The target is a transcriptional repressor from Eubacteriales, possibly just one domain of it.

Target sequence: MVKQKYKTEQRKELLDYMIRNSKKFVKADEIEKHLKNKNISVGLTTIYRFLNSLEKQGKVRVELREHTKYYQYISEECNNHYHLQCKKCGKLIHLHCDEINQLKMHIAKEHDFEIDSMATIAGICAECKSDL

Starting binder: MSLRDFIEENQKDIQQDMEDLMELLAELAALNKGKGKGGKPEEKAKLESEIQETMEDIMEQMMLLMLLLQALAQGMEENPEEVFLAALAAASN

A model of the two together, with the target as the first chain:
């Protein structure tokens, strides 16, 4: 049977790029260039249509800069509630999903382990570290 | 990209999606004919889902084309990307 190329493979590669670059905002022409480097010929209109669909699903943040839109992927793991807590003063710092997603992927790959969606990481803040 | 460039690209995408739709429909017809009773239900369901998705894409692209042609007729060519994105938002509703 001849292997069929489905339209969704283009969307998968685009989505994968968005997820890997979720720490920053990207433009549609950056995505187009990436796909072209992977020998995936997809026009700018198709990329915009997919990004518009992701925006409607709540999967990307959109910012208007200099008359064009910039997009940042919102990880599904943004339901994660990770905090840093200073064990001296009790300060809580909320960690962004971008910062934790890479750690979770590393732990899953290297240790075959999935950490919880809510966690507090204890430590010492800079202010408490400098106190005597 | 100019507004005309966006229009031309959209027209190419519609034609490509129509060709894809015809291929998917031919594949579904072949699946039904070849072994309609012994066919794999999972393959048929996936194919039917791709057909539906392609039809929805074509409908959105045709609405987008109409809005872009209206914008071109109104001379709205100064910020073509902004015009395109506004038309896309309207076509998706």
């Amino acid at each position: 049977m001849v292997k069929q190329k489905y339209k969704t493979e283009q969307r998968k590669e685009l989505l994968d790029y968005m997820i890997r670059n979720s720490k920053k905002f990207v433009k549609a022409d950056e995505i187009e260039k990436h796909l072209k480097n992977k020998n995936i010929s997809v026009g700018l209109t198709t990329i915009y249509r997919f990004l518009n669909s992701l925006e409607k699903q709540g999967k990307v943040r959109v910012e208007l800069r200099e008359h064009t839109k910039y997009y940042q992927y919102i990880s599904e793991e943004c339901n994660n509630h990770y905090h840093l807590q200073c064990k001296k003063c009790g300060k809580l710092i909320h960690l962004h999903c971008d910062e934790i997603n890479q750690l979770k992927m590393h732990i899953a790959k290297e240790h075959d382990f999935e950490i919880d969606s809510m966690a507090t990481i204890a430590g010492i803040c800079a202010e408490c570290k400098s106190d005597l | 990209m100019s507004l005309r460039d966006f229009i031309e690209e959209n027209q190419k995408d519609i034609q490509q999606d129509m060709e894809d739709l015809m291929e998917l429909l031919a594949e579904l017809a072949a699946l039904n004919k070849g072994k309609g009773k012994g066919g794999k239900p999972e393959e048929k369901a996936k194919l039917e889902s791709e057909i539906q998705e392609t039809m929805e894409d074509i409908m959105e692209q045709m609405m987008l084309l109409m809005l872009l042609l209206q914008a071109l007729a109104q001379g709205m060519e100064e910020n073509p990307e902004e015009v395109f994105l506004a038309a896309l938002a309207a076509a998706s509703n």

All structures and outcomes here come from computer prediction, and real binding could differ.

## Variant 1: positions 81 and 88

E81->L + L88->Y gives a predicted loss, so the starting binder remains the working design. Both positions lie in the binder's third helix. E81 hydrogen-bonds to the target's Y48 and T68, whereas leucine can only rest against them. At 88, tyrosine keeps leucine's contacts with target R49 and N52 but loses Y48. Either mutation could therefore loosen the hold on that ring.

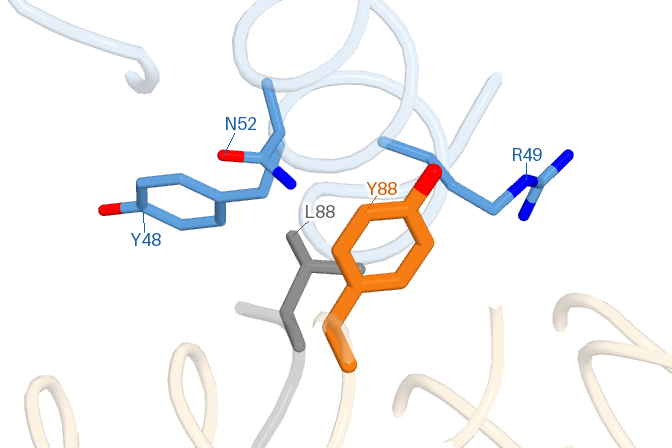
L88->Y beside target Y48, R49 and N52, with the old side chain gray, the new one orange and target residues blue. Each close-up shows one of several predicted models, with close polar atoms joined by dashes; a bond that most other predictions lack is treated as absent in the text.

## Variant 2: positions 6 and 92

F6->T + S92->W also comes out as a predicted loss. In the first helix, F6 covers the target's L44 and T45, while the smaller threonine finds no lasting partner. Near the end of the third helix, S92 hydrogen-bonds to target N52 and makes a backbone hydrogen bond with K56. Tryptophan trades these for packing against Y48, R49 and N52, and the binder shifts on the target.

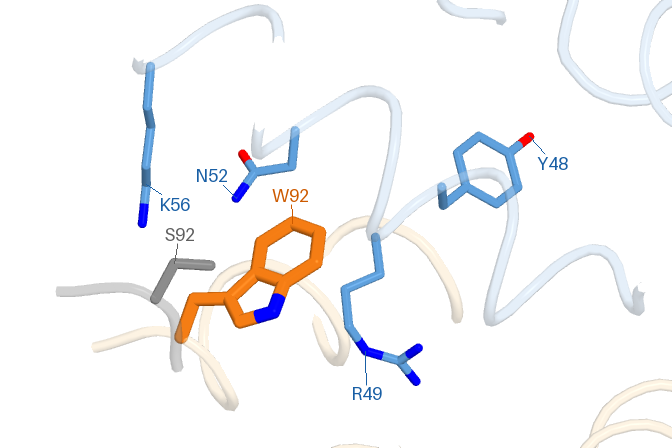
S92->W with target Y48, R49, N52 and K56.

## Variant 3: positions 6 and 9

With F6->H + E9->N, the prediction is essentially unchanged, and the working design stays. Histidine loses F6's contacts, and asparagine only brushes target L44, where E9 hydrogen-bonded to T45 and the L44–T45 backbone. The binder repositions, and its D13 picks up the T45 backbone. That may compensate, suggesting that this end of the first helix has some freedom.

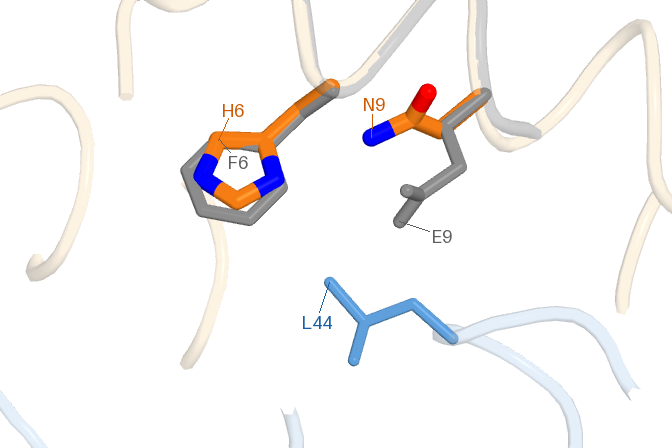
E9->N and F6->H near target L44, with the old binder laid onto the new pose.

## Variant 4: positions 6 and 50

A predicted loss follows F6->S + E50->A. Serine is too small to replace F6's packing and only grazes target T45, while binder E9 loses its bond to that residue's backbone. In the second helix, E50 lies against target Y6, whereas alanine makes faint contact with Q4. Both side chains shrink, and this variant cannot separate their effects.

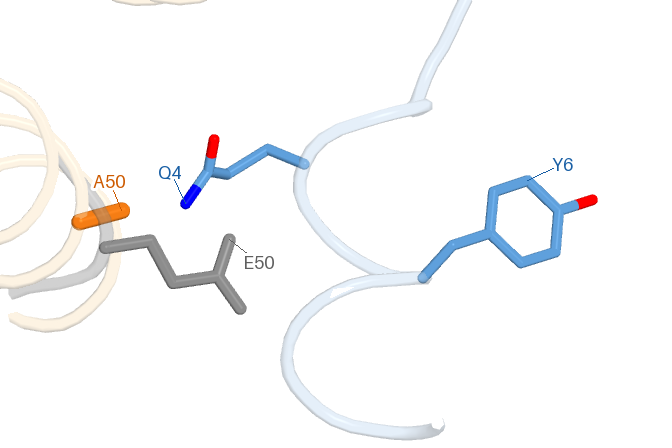
E50->A with target Q4 and Y6.

## Variant 5: positions 61 and 93

Q61->F + N93->K produces a large predicted loss. Q61, in the second helix, sits against target R49. Phenylalanine reaches T45 as well, but binder E9 loses its packing there and L88 loses target N52, so the ring may be crowding the interface. At the binder's tail, lysine gives up N93's faint contact with target K56, which carries the same positive charge.

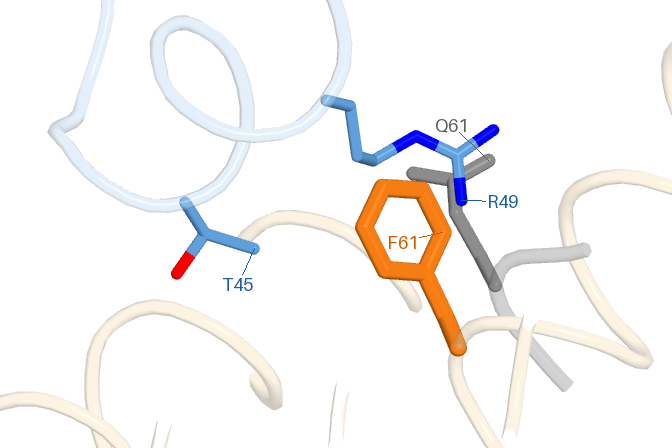
Q61->F with target T45 and R49.

## Variant 6: positions 50 and 79

E50->A + N79->Y brings a predicted gain and becomes the working design. N79, in the loop before the third helix, hardly reaches target H67. Tyrosine settles against it, offering a broad surface suited to a histidine ring, and nearby binder E81 gains packing against target T68. Alanine at 50 exchanges target Y6 for Q4. Since that mutation also appeared in variant 4's loss, tyrosine is the likelier contributor, though it is never tested alone.

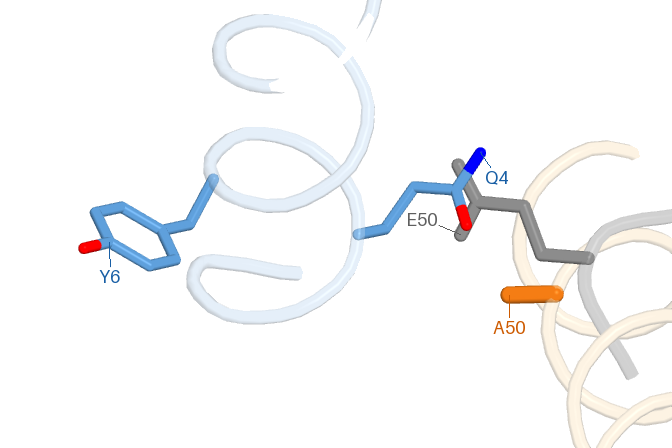
E50->A shown with target residues Q4 and Y6.

## Variant 7: positions 82 and 85

For E82->T + L85->Q, the result is a predicted loss. Both sit in the third helix, where E82 hydrogen-bonds to target H67 and L85 nestles among Y48, T68 and K69. The shorter threonine nearly loses H67. Glutamine gives up T68 but adds hydrogen bonds to target N52 and Y71. Those apparently do not make up the difference, and the shifted pose puts binder E9 near the like-charged target E32.

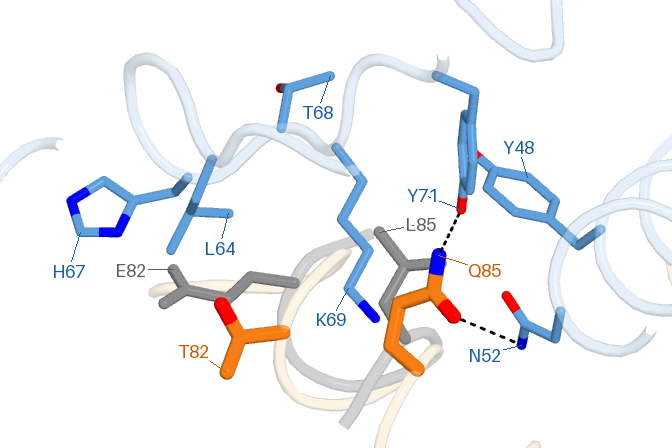
L85->Q and E82->T with target Y48, N52, L64, H67, T68, K69 and Y71.

## Variant 8: positions 47 and 60

L47->I + E60->L, both in the second helix, leads to a large predicted loss. Position 47 has only a glancing contact before and after, moving from target M1 to Y6. E60, however, forms a salt bridge with target R49. Leucine still touches the arginine but cannot balance its charge, making this the more plausible cause. The binder also shifts, again bringing its E9 near target E32.

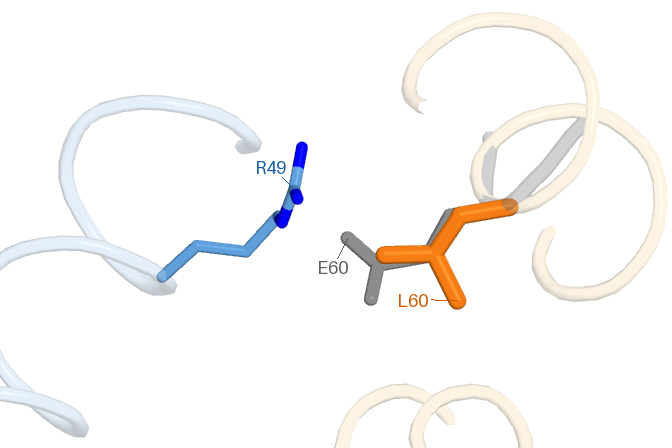
E60->L beside target R49, with the old binder laid onto the new pose.

## Variant 9: positions 81 and 88

The predicted loss from E81->D + L88->A is large. Aspartate keeps E81's charge and its hydrogen bond to target Y48 but, being one carbon shorter, no longer reaches T68. Alanine vacates the space L88 filled among target Y48, R49 and N52, and the pose moves. Together with variant 1, this suggests that the third helix needs side chains of the right length and shape.

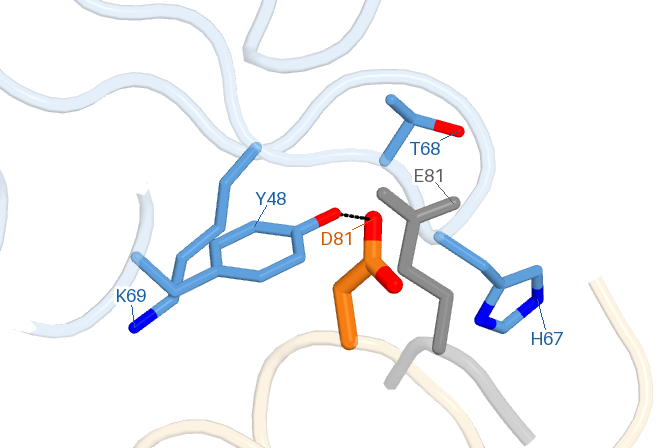
E81->D with target Y48, H67, T68 and K69.

## Variant 10: positions 20 and 50

D20->L + A50->N yields a predicted gain, and both mutations enter the working design. In the first helix, D20 forms a salt bridge with target K3. Leucine gives that up and lies against both K3 and K7, plausibly because a lysine's long carbon stem suits a hydrophobic partner. Asparagine keeps alanine's contact with target Q4 and adds a hydrogen bond, a natural pairing of amides. Either or both could be responsible, and the gain comes despite binder E9 losing its hydrogen bonds to target T45.

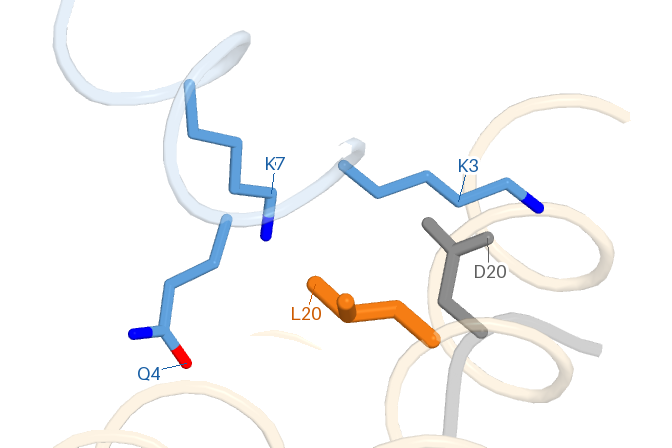
D20->L with target K3, Q4 and K7.

## Variant 11: positions 61 and 85

Q61->L + L85->N results in a large predicted loss. In the working design, Q61 hydrogen-bonds to target R49, and leucine retains only the packing. At 85, the polar asparagine keeps target K69 but loses Y48 and T68. As in variant 7, an amide seems a poor substitute for L85's hydrophobic surface, although the lost bond at 61 could also matter.

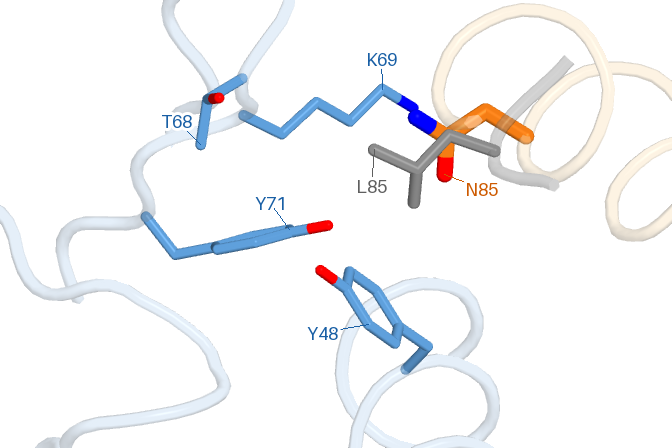
L85->N with target Y48, T68, K69 and Y71.

## Variant 12: positions 12 and 61

K12->R + Q61->L makes no real difference to the prediction and is not kept. Neither residue at first-helix position 12 has a lasting target contact. Leucine at 61 again touches target R49 without a hydrogen bond, while binder E9 regains its bonds to target T45. Q61->L thus appears tolerable, which points to L85->N as the main problem in variant 11.

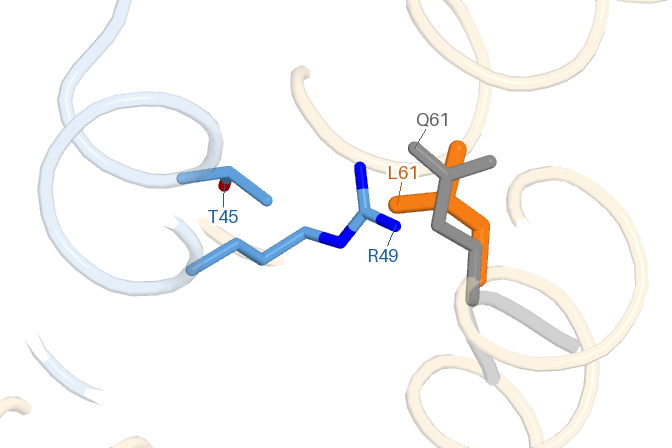
Q61->L with target T45 and R49.

## Variant 13: positions 23 and 84

E23->L + F84->M causes a large predicted loss, and the binder can no longer be placed reliably on the target. There are consequently no trustworthy new contacts to compare. Beforehand, E23 in the first helix only skims target K3, while F84 in the third presses against T45 and Y48. Replacing that rigid ring with flexible methionine is the likelier cause, but this remains an inference.

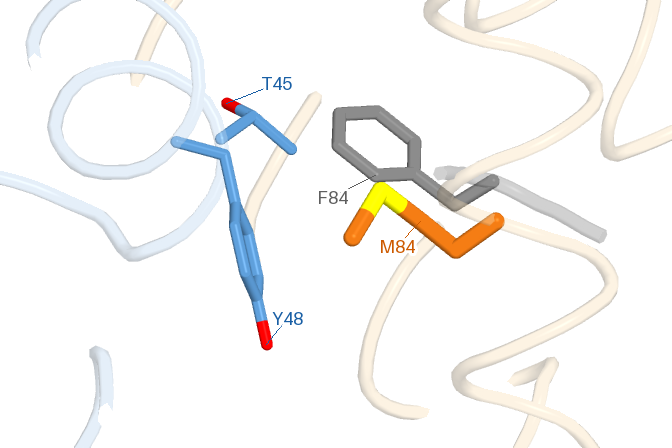
F84->M with target T45 and Y48.

## Variant 14: positions 13 and 79

D13->H + Y79->Q is another large predicted loss. In the first helix, histidine preserves D13's hydrogen bond to target T45, though it adds bulk and removes a negative charge. Glutamine at 79 makes only slight contact with target H67, much like the original asparagine, and binder E81 loses its bond to target T68. This fits a useful role for tyrosine without clearing the mutation at 13.

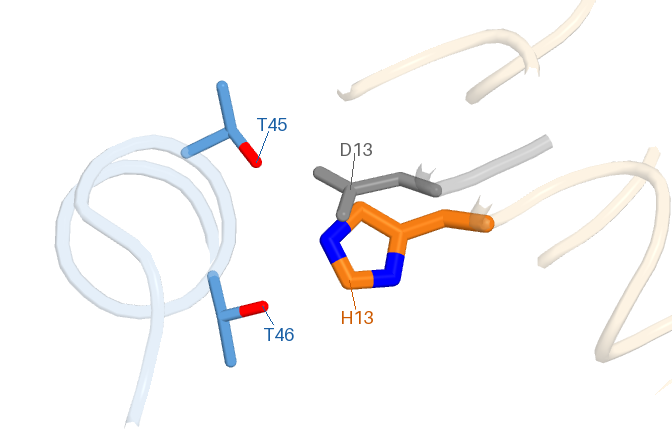
D13->H with target T45 and T46.

## Variant 15: positions 50 and 57

With N50->Y + D57->L, the model predicts a loss. D57, in the second helix, forms salt bridges with the target's K7, R11 and R49. Leucine keeps only packing against R49, and binder E53 also loses its bridge to R11. Tyrosine at 50 touches target Q4 without asparagine's hydrogen bond. Removing an acid from such a positive cluster is probably costly, though both mutations sacrifice polar contacts.

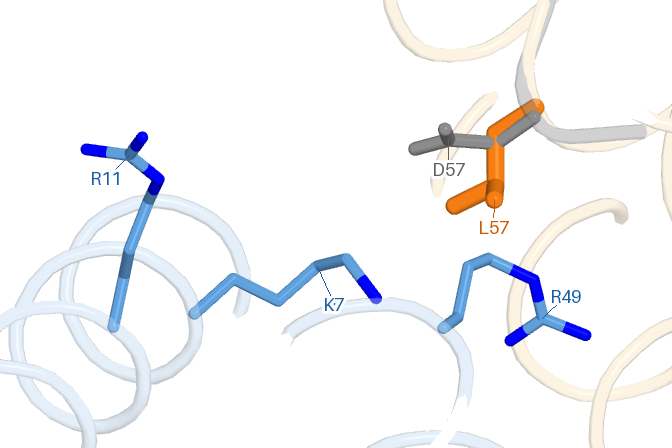
D57->L with target K7, R11 and R49.

## Variant 16: positions 50 and 79

N50->F + Y79->K registers a predicted loss. Phenylalanine rests against target Q4 but cannot supply asparagine's hydrogen bond. Lysine at 79 has no stable target contact, leaving H67 without its tyrosine partner. Each mutation removes a contact that arrived with an earlier gain, and their shares cannot be separated.

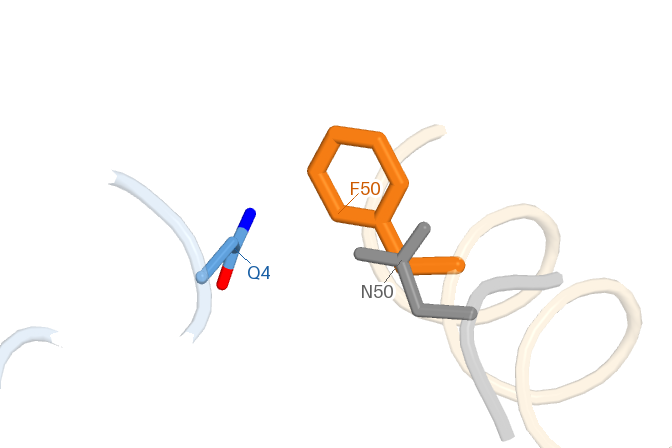
N50->F beside target Q4.

## The final design

The best design overall is variant 10, which differs from the start by D20->L + E50->N + N79->Y. It shows a large predicted gain over the starting binder, with a confidently modelled interface.

Final binder: MSLRDFIEENQKDIQQDMELLMELLAELAALNKGKGKGGKPEEKAKLESNIQETMEDIMEQMMLLMLLLQALAQGMEEYPEEVFLAALAAASN

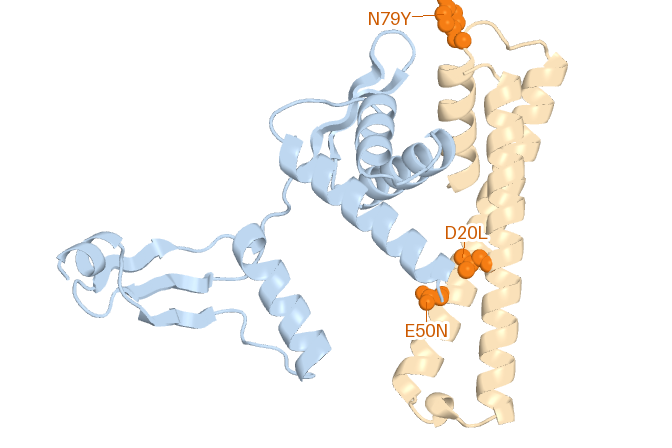
The whole final complex, with the target pale blue, the binder pale orange and side chains that differ from the start as orange spheres.

## What this target wants

Because the mutations came in pairs, individual preferences are inferred. The predictions favor acids facing the target's K7, R11 and R49, supplied by binder D17, E53, D57 and E60. Beside that cluster, they favor leucine at binder position 20 along the stems of target K3 and K7, and a small amide at 50 that hydrogen-bonds to target Q4.

Around target Y48, they favor well-fitted hydrophobic side chains: binder F84, L85 and L88. Binder E81 has the length to link target Y48 and T68, binder Y79 and E82 engage target H67, and binder S92 hydrogen-bonds to target N52.

The first helix meets target T45 through E9 and D13, with some room for rearrangement. Binder position 61 appears to accept glutamine or leucine. The predictions argue against aromatic bulk at 50 or 61, leucine in place of the acids at 57 or 60, polar residues at 85, shortening 81 or 88, and giving up the rings at 79 or 84.